The target is a CheW-like domain-containing protein from Deferribacter: MKALMFKVADVLFLVDLKDLLHVSLYEEYDPKEDIKILDLSNFLEGTVNKKYILFITDDKKYVGVISDEIYDILEYNEYKSFEKDERKLNFLKGVVDYNNSLLYLIDAEKLIEVAYEKDHVN

The starting minibinder has 89 residues: MRFYRKMSMKELFEFFRSAKEIALEFLEEKKAEGKGLEDVLKEAEEFLKKNEKEFEKRFGSEKKAKLFIKILSKTFPIFAPLILRSLKR

Structure prediction before any mutation:
């Protein structure tokens, strides 16, 4: 599986290439109420340097994720799954161990569910 | 993207998805030809110019075609390094 590595608030993430719709510079983004933007720092500690927006999709909807940095593509064969008892990790599939670093693999369907569920709760 | 003004989220999604499909098809073809990143991006710009009229016909509007071309022009640089380098280890 090919995935893009990116960083938010000192945490490294992976998003599968098939789930990556588009990437833009944050400074080029004009706020529109119709575009769903998710700031992952709400689930993390640290400071976000709003440099990029990654548009992630489940083939039905999409969400823009603010990120500090994007890196290279890597191939992974397997990941260690999470148990469903981690409240702050419900948008992750699991973890990939890459060169002694932990990369948190995005579950695009759950990420989008989280982004749209918060709009409904308000 | 400064050209998002007044587009629905659904219409923009379809533009992003169509642009990704077109770009990936183009890039896989160029990868099979063994071309390098710089040459592929130059050919992508030529592809955009050659197909401007086709995009106008496809989307039914010069404004929408220009927006789509702008999205697609940014899509090539995003995916080109990803596709062209994917065979190396």
């Amino acid at each position: 599986m090919k995935a893009l590595m990116f960083k938010v608030a000192d945490v490294l993430f992976l998003v599968d290439l098939k789930d990556l719709l588009h990437v833009s510079l944050y400074e080029e983004y004009d706020p529109k109420e119709d575009i769903k933007i998710l700031d992952l720092s709400n689930f993390l500690e640290g400071t976000v340097n709003k440099k990029y927006i990654l548009f992630i999709t489940d083939d039905k909807k999409y969400v823009g994720v603010i990120s500090d940095e994007i890196y290279d593509i890597l191939e992974y064969n397997e990941y260690k799954s999470f148990e469903k008892d981690e409240r702050k990790l419900n948008f992750l599939k699991g973890v990939v161990d890459y060169n002694n670093s932990l990369l948190y693999l995005i579950d695009a369907e759950k990420l989008i569910e989280v982004a749209y569920e918060k709009d409904h709760v308000n | 993207m400064r050209f998002y003004r007044k587009m629905s989220m659904k219409e923009l999604f379809e533009f992003f998805r169509s642009a990704k499909e077109i770009a990936l098809e183009f890039l896989e073809e160029k990868k099979a030809e063994g071309k390098g990143l710089e040459d592929v991006l130059k050919e992508a710009e030529e592809f955009l110019k050659k197909n401007e009229k086709e995009f106008e016909k496809r989307f039914g509007s010069e404004k929408k075609a220009k927006l789509f071309i702008k999205i697609l022009s940014k899509t090539f640089p995003i995916f080109a390094p990803l596709i062209l380098r994917s065979l190396k280890r």

The site combines target strands carrying Leu21, His22, Val23, Tyr62 and Ile73 with neighboring helices and acidic loops. The binder meets it mainly through helices 2 and 4. All structures and binding effects here are computed, not measured. Every mutation is in the binder, and each mutant is compared with the parent, the best design so far.

## Mutant 1

Imagine changing methionine 1 to leucine, lysine 6 to arginine and arginine 89 to tyrosine. How does affinity compare?

Prediction: roughly unchanged, so the parent stays. Leu1 gives up contacts with target Ser24 and Glu28, while Tyr89 finds target Tyr98, perhaps compensating. Position 6 makes no lasting contact either way.

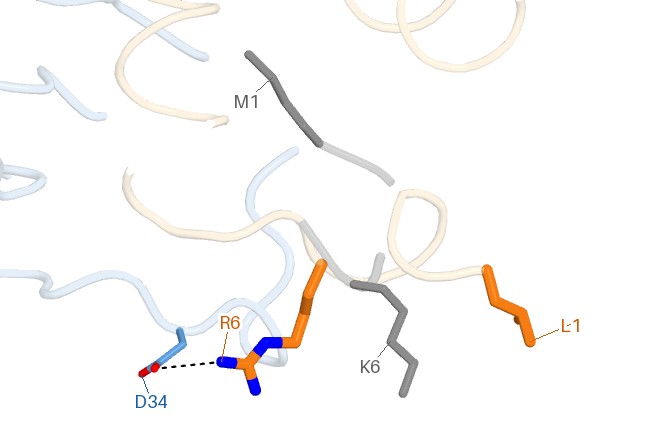
Methionine 1 to leucine and lysine 6 to arginine near target Asp34, with old side chains gray, new ones orange and target residues blue. In every panel, a dashed line is a polar contact in that particular model; the discussion ignores those that don't recur across predictions.

## Mutant 2

Could methionine 1 to threonine, phenylalanine 13 to tyrosine and lysine 20 to arginine tighten the hold?

Prediction: no, a looser hold, with no reliable placement. In the parent, Phe13 lies against target Leu21 and Tyr62, and Lys20 hydrogen-bonds to the backbone of target Leu17, Lys18 and Leu20. An added hydroxyl or a bulkier charged group may fit poorly there.

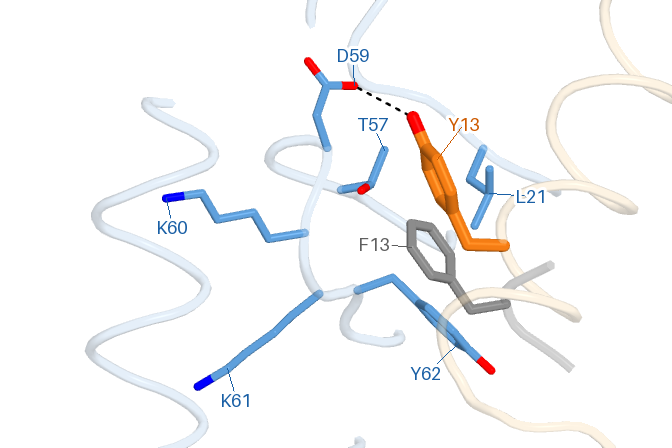
Phenylalanine 13 to tyrosine among target Leu21, Asp59 and Tyr62.

## Mutant 3

Which way do methionine 7 to phenylalanine, methionine 9 to lysine and phenylalanine 16 to aspartate shift affinity?

Prediction: downward, and the docking becomes uncertain. The parent's Met9 rests on target Ile35, Lys36 and Tyr62, and its Phe16 on target Leu21 and His22. Burying charges in their place is probably costly.

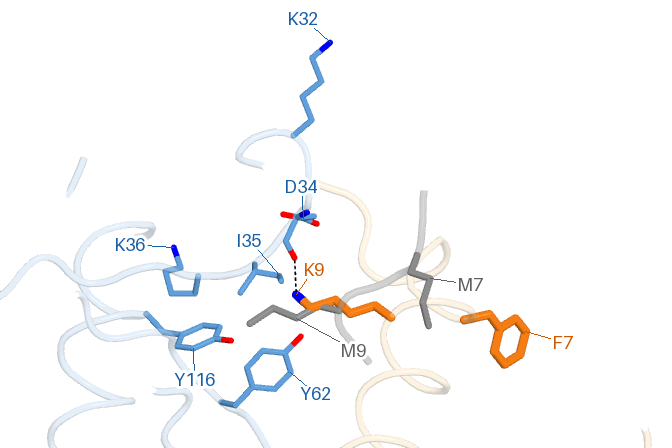
Methionine 9 to lysine and methionine 7 to phenylalanine near target Ile35, Lys36 and Tyr62.

## Mutant 4

With tyrosine 4 to valine, lysine 6 to aspartate and isoleucine 71 to leucine, does the mutant bind more or less avidly?

Prediction: about equally, so the parent stays. Val4 loses Tyr4's contact with target Ile35. The binder shifts, and its Arg85 gains a hydrogen bond to the backbone of target Tyr71, possibly offsetting this and other losses.

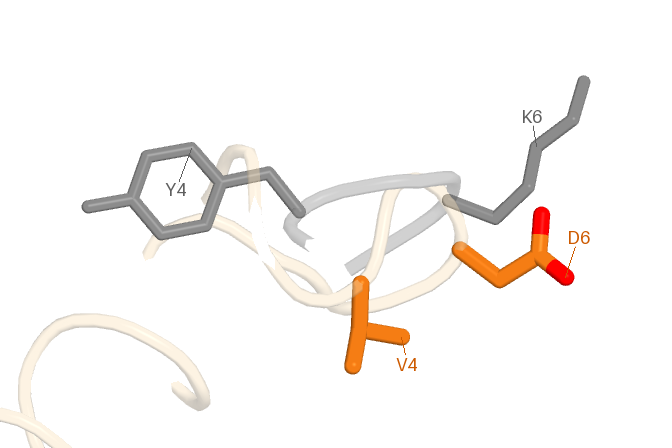
Tyrosine 4 to valine and lysine 6 to aspartate, with no target residue close enough to draw.

## Mutant 5

Would you expect methionine 9 to lysine, lysine 20 to alanine and isoleucine 78 to phenylalanine to help engagement?

Prediction: no, they should hinder it, and no dependable arrangement emerges. Alanine cannot make Lys20's side-chain hydrogen bonds, Lys9 brings charge toward target Lys36, and phenylalanine may crowd Ile78's place on target His22 and Val23. Any of these could contribute.

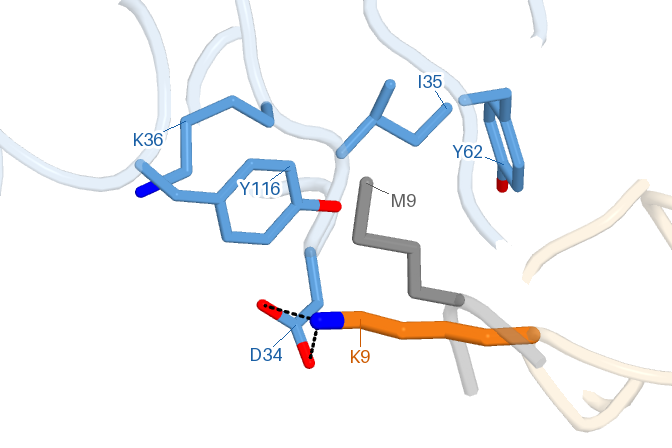
Methionine 9 to lysine beside target Ile35, Lys36 and Tyr62.

## Mutant 6

Do methionine 1 to arginine, lysine 20 to alanine and isoleucine 78 to phenylalanine raise, lower or preserve binding?

Prediction: they lower it, again leaving the placement uncertain. Keeping the binder's Met9 does not rescue this combination, which casts suspicion on Ala20 and Phe78, though Arg1 could also matter.

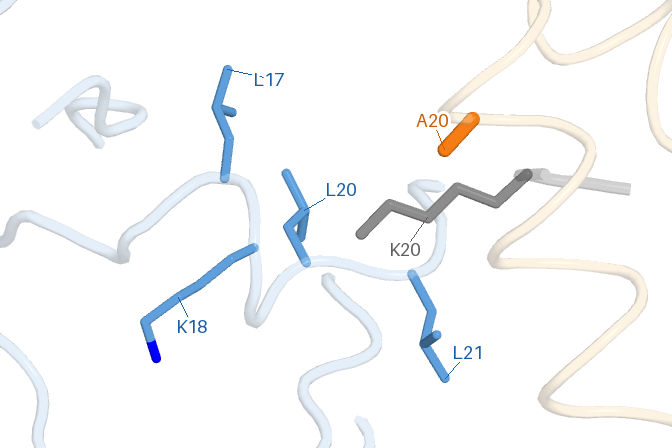
Lysine 20 to alanine beside target Leu17, Lys18 and Leu20.

## Mutant 7

Imagine lysine 20 to alanine, leucine 82 to methionine and serine 86 to alanine together. How does affinity compare?

Prediction: lower than the parent's, without a trustworthy complex. The alanines remove the groups that hydrogen-bond to the target's backbone and its Lys2. Met82 also replaces a leucine seated on target Ile73.

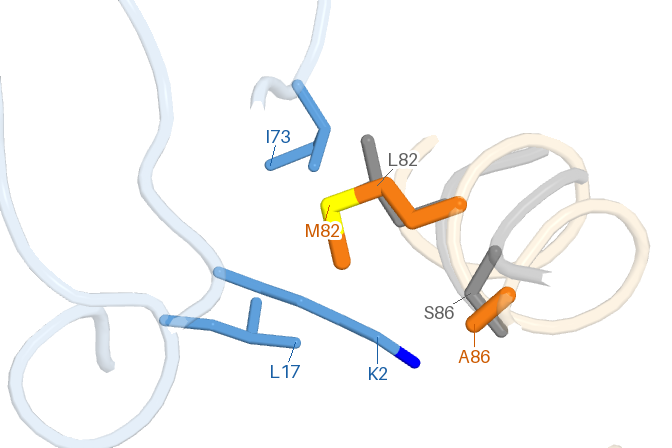
Leucine 82 to methionine and serine 86 to alanine near target Lys2, Leu17 and Ile73.

## Mutant 8

Could arginine 2 to glutamine, lysine 20 to glutamine and isoleucine 83 to valine give a tighter hold?

Prediction: no, the hold stays similar, and the parent remains. The binder shifts, Gln20 keeps a hydrogen bond to the backbone of target Leu20, and binder Arg17 reaches that of target Lys18. Position 20 may need a hydrogen-bond donor more than a charge.

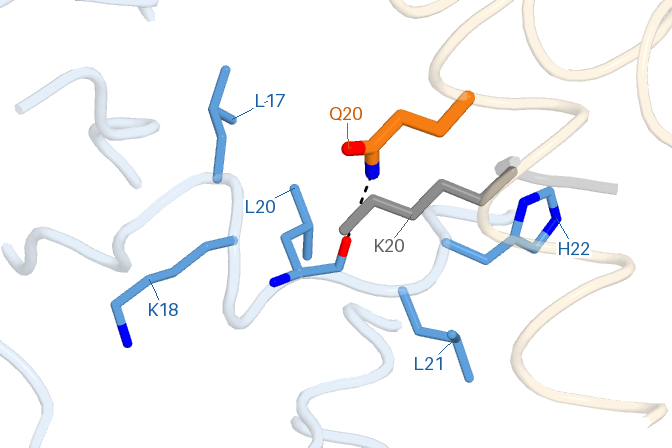
Lysine 20 to glutamine beside target Leu17, Lys18 and Leu20.

## Mutant 9

In which direction do methionine 9 to glutamine, isoleucine 78 to alanine and phenylalanine 79 to leucine move affinity?

Prediction: downward, with the binder's position unresolved. In the parent, Ile78 covers target His22 and Val23, and Phe79 covers target Leu17 and Leu20. Shrinking both plausibly leaves this largely nonpolar surface underfilled.

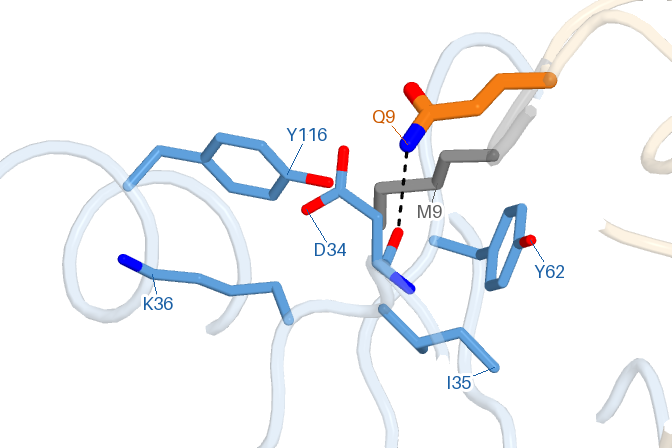
Methionine 9 to glutamine near target Ile35, Lys36 and Tyr62.

## Mutant 10

Is binding more or less avid with arginine 2 to lysine and lysine 74 to threonine?

Prediction: less avid, with no convincing docking. The parent's Arg2 only grazes target Glu28, but its Lys74 forms a salt bridge there. Threonine cannot replace that pairing, which may matter in this background.

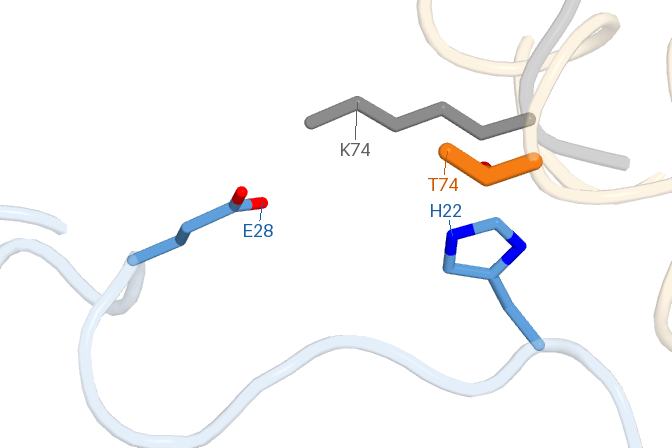
Lysine 74 to threonine near target His22 and Glu28.

## Mutant 11

Should leucine 82 to glutamine and arginine 89 to glutamine help the binder engage?

Prediction: no, engagement seems unaffected, and neither is kept. Gln82 still lies against target Ile73 and also reaches target Leu17, so a neutral polar side chain appears acceptable here. Position 89 loses only a glancing contact.

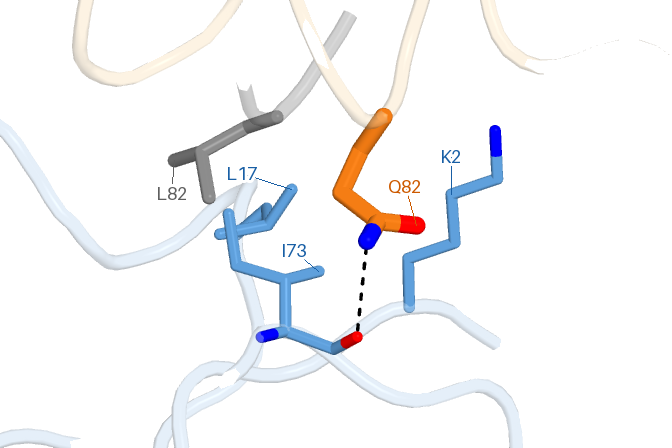
Leucine 82 to glutamine among target Lys2, Leu17 and Ile73.

## Mutant 12

Do methionine 7 to alanine and lysine 20 to alanine raise, lower or preserve binding?

Prediction: they lower it, and the complex becomes uncertain. Since the parent's Met7 has no persistent target contact, this is the clearest suggestion that Lys20's hydrogen bonds matter, although it is not a single mutation.

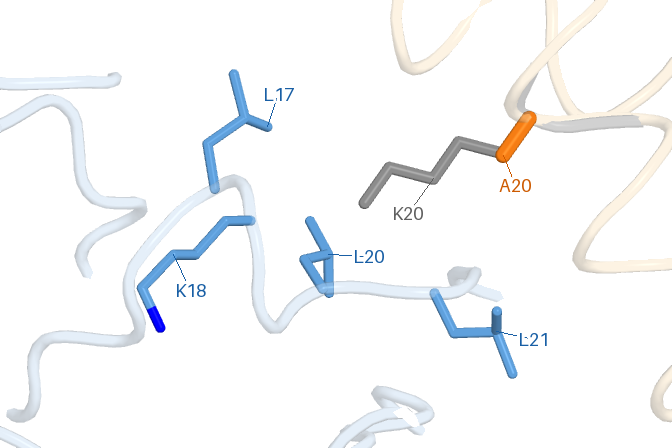
Lysine 20 to alanine near target Leu17, Lys18 and Leu20.

## Mutant 13

Picture the parent with leucine 12 to lysine and arginine 17 to alanine. How does affinity compare?

Prediction: comparable, so the parent stays. Position 12 trades nonpolar contact with target Ile35 for a salt bridge to target Glu33, perhaps an even exchange. Binder position 17 is marginal before and after.

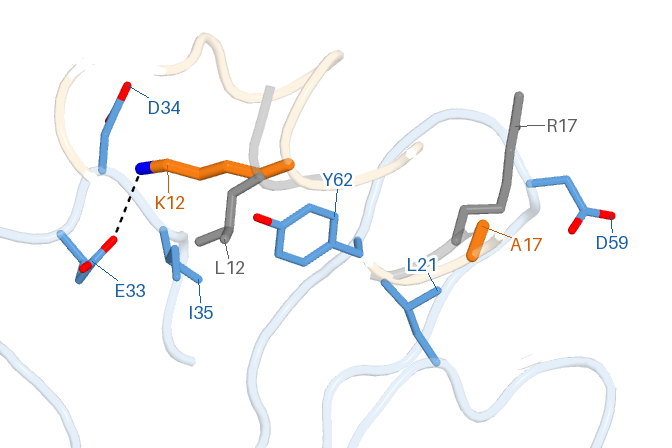
Leucine 12 to lysine and arginine 17 to alanine near target Leu21, Glu33 and Ile35.

## Mutant 14

Could arginine 2 to lysine, leucine 24 to phenylalanine and lysine 74 to threonine tighten the hold?

Prediction: yes, a tighter hold, and this becomes the parent. Thr74 gives up the salt bridge and rests on target Ser24. Binder Phe16 gains target Phe55, and binder Phe79 gains target Val23. Only Phe24 separates this from mutant 10, so it makes the difference in this background. It merely brushes target Leu17, and may act by adjusting how the binder's helices sit.

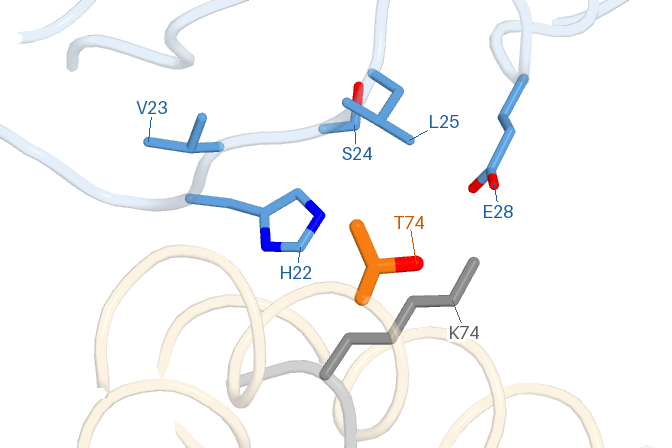
Lysine 74 to threonine near target His22, Ser24 and Glu28.

## Mutant 15

Which way do glutamate 62 to lysine, isoleucine 83 to valine and leucine 87 to proline shift affinity?

Prediction: neither way, and none is kept. Binder position 62 makes no lasting target contact, while Val83 and Pro87 only skim target Ile73, consistent with peripheral roles.

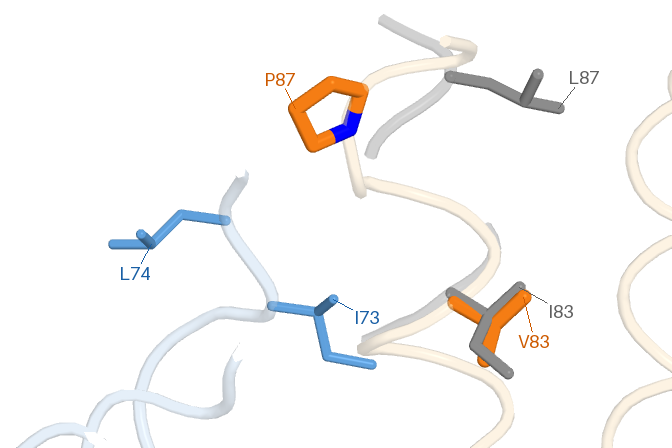
Leucine 87 to proline and isoleucine 83 to valine near target Ile73 and Leu74.

## Mutant 16

With methionine 9 to proline and proline 77 to threonine, does the mutant bind more or less avidly?

Prediction: far more avidly, and both pass into the new parent. Where Met9 leans on target Tyr62, Pro9 meets target Asp34 and hydrogen-bonds to Tyr62 through its own backbone. Position 77 has no steady target contact either way. Proline may steady the start of helix 2, while removing one may regularize helix 4, but neither effect is isolated.

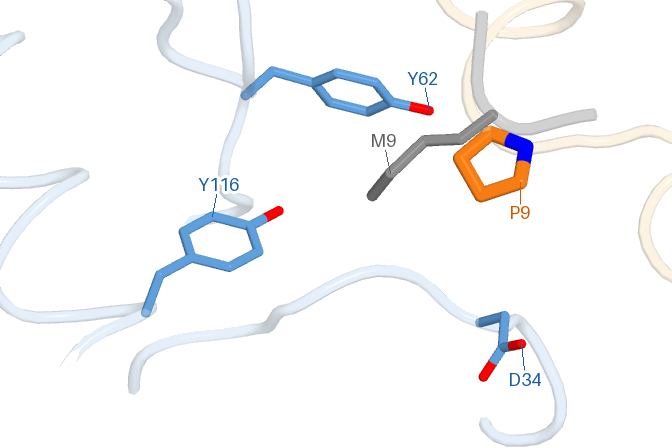
Methionine 9 to proline near target Asp34, Tyr62 and Tyr116.

## Mutant 17

Would you expect tyrosine 4 to phenylalanine, threonine 74 to alanine and leucine 82 to glutamate to help engagement?

Prediction: no, they should hinder it greatly, and no reliable placement remains. Ala74 trims a side chain that now touches target His22. Glu82 would put negative charge against target Ile73 and near target Asp72, a plausible penalty given that neutral glutamine is tolerated in mutant 11.

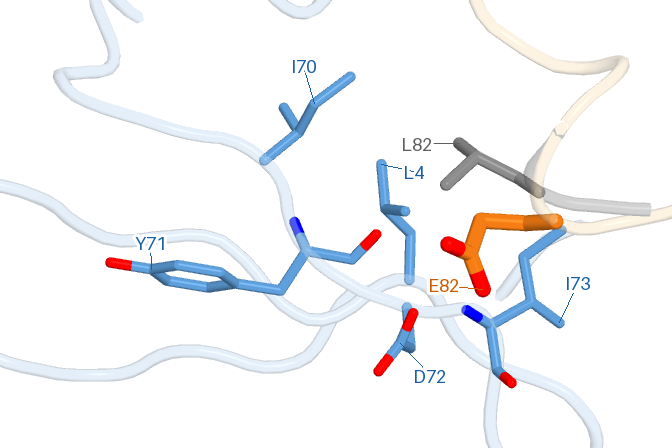
Leucine 82 to glutamate near target Ile70, Asp72 and Ile73.

## What the predictions favor

The best design is mutant 16, predicted to bind far better than the start: MKFYRKMSPKELFEFFRSAKEIAFEFLEEKKAEGKGLEDVLKEAEEFLKKNEKEFEKRFGSEKKAKLFIKILSTTFTIFAPLILRSLKR

It carries arginine 2 to lysine, methionine 9 to proline, leucine 24 to phenylalanine, lysine 74 to threonine and proline 77 to threonine.

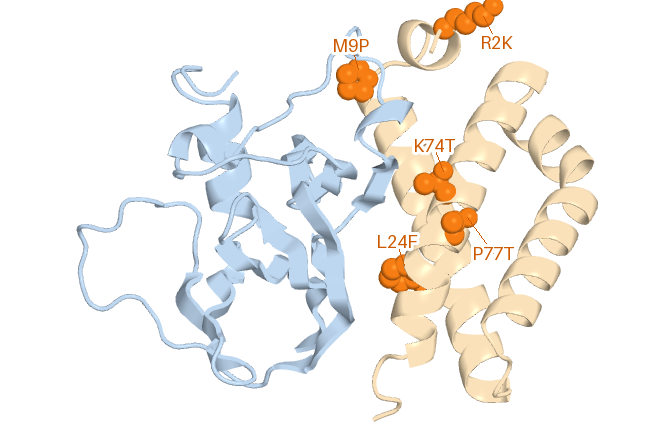
The final complex, with the target pale blue, the binder pale orange and side chains that differ from the start as orange spheres.

The predictions favor a nonpolar center: binder Phe13 and Phe16 over target Leu21 and Tyr62, and binder Ile78 and Phe79 over target Val23. Around it, they favor a donor such as lysine or glutamine at position 20 for the target's backbone, and an uncharged side chain at 82 against target Ile73. In the final model, binder Thr74 and Thr75 meet target His22, and binder Arg85 pairs with target Asp72. Possible shaping residues also count: the binder's Phe24, and Pro9 together with Thr77.

The predictions disfavor combinations that put alanine at binder position 20, shrink 78 and 79, or introduce acids at 16 or 82, though none of these mutations is tested alone.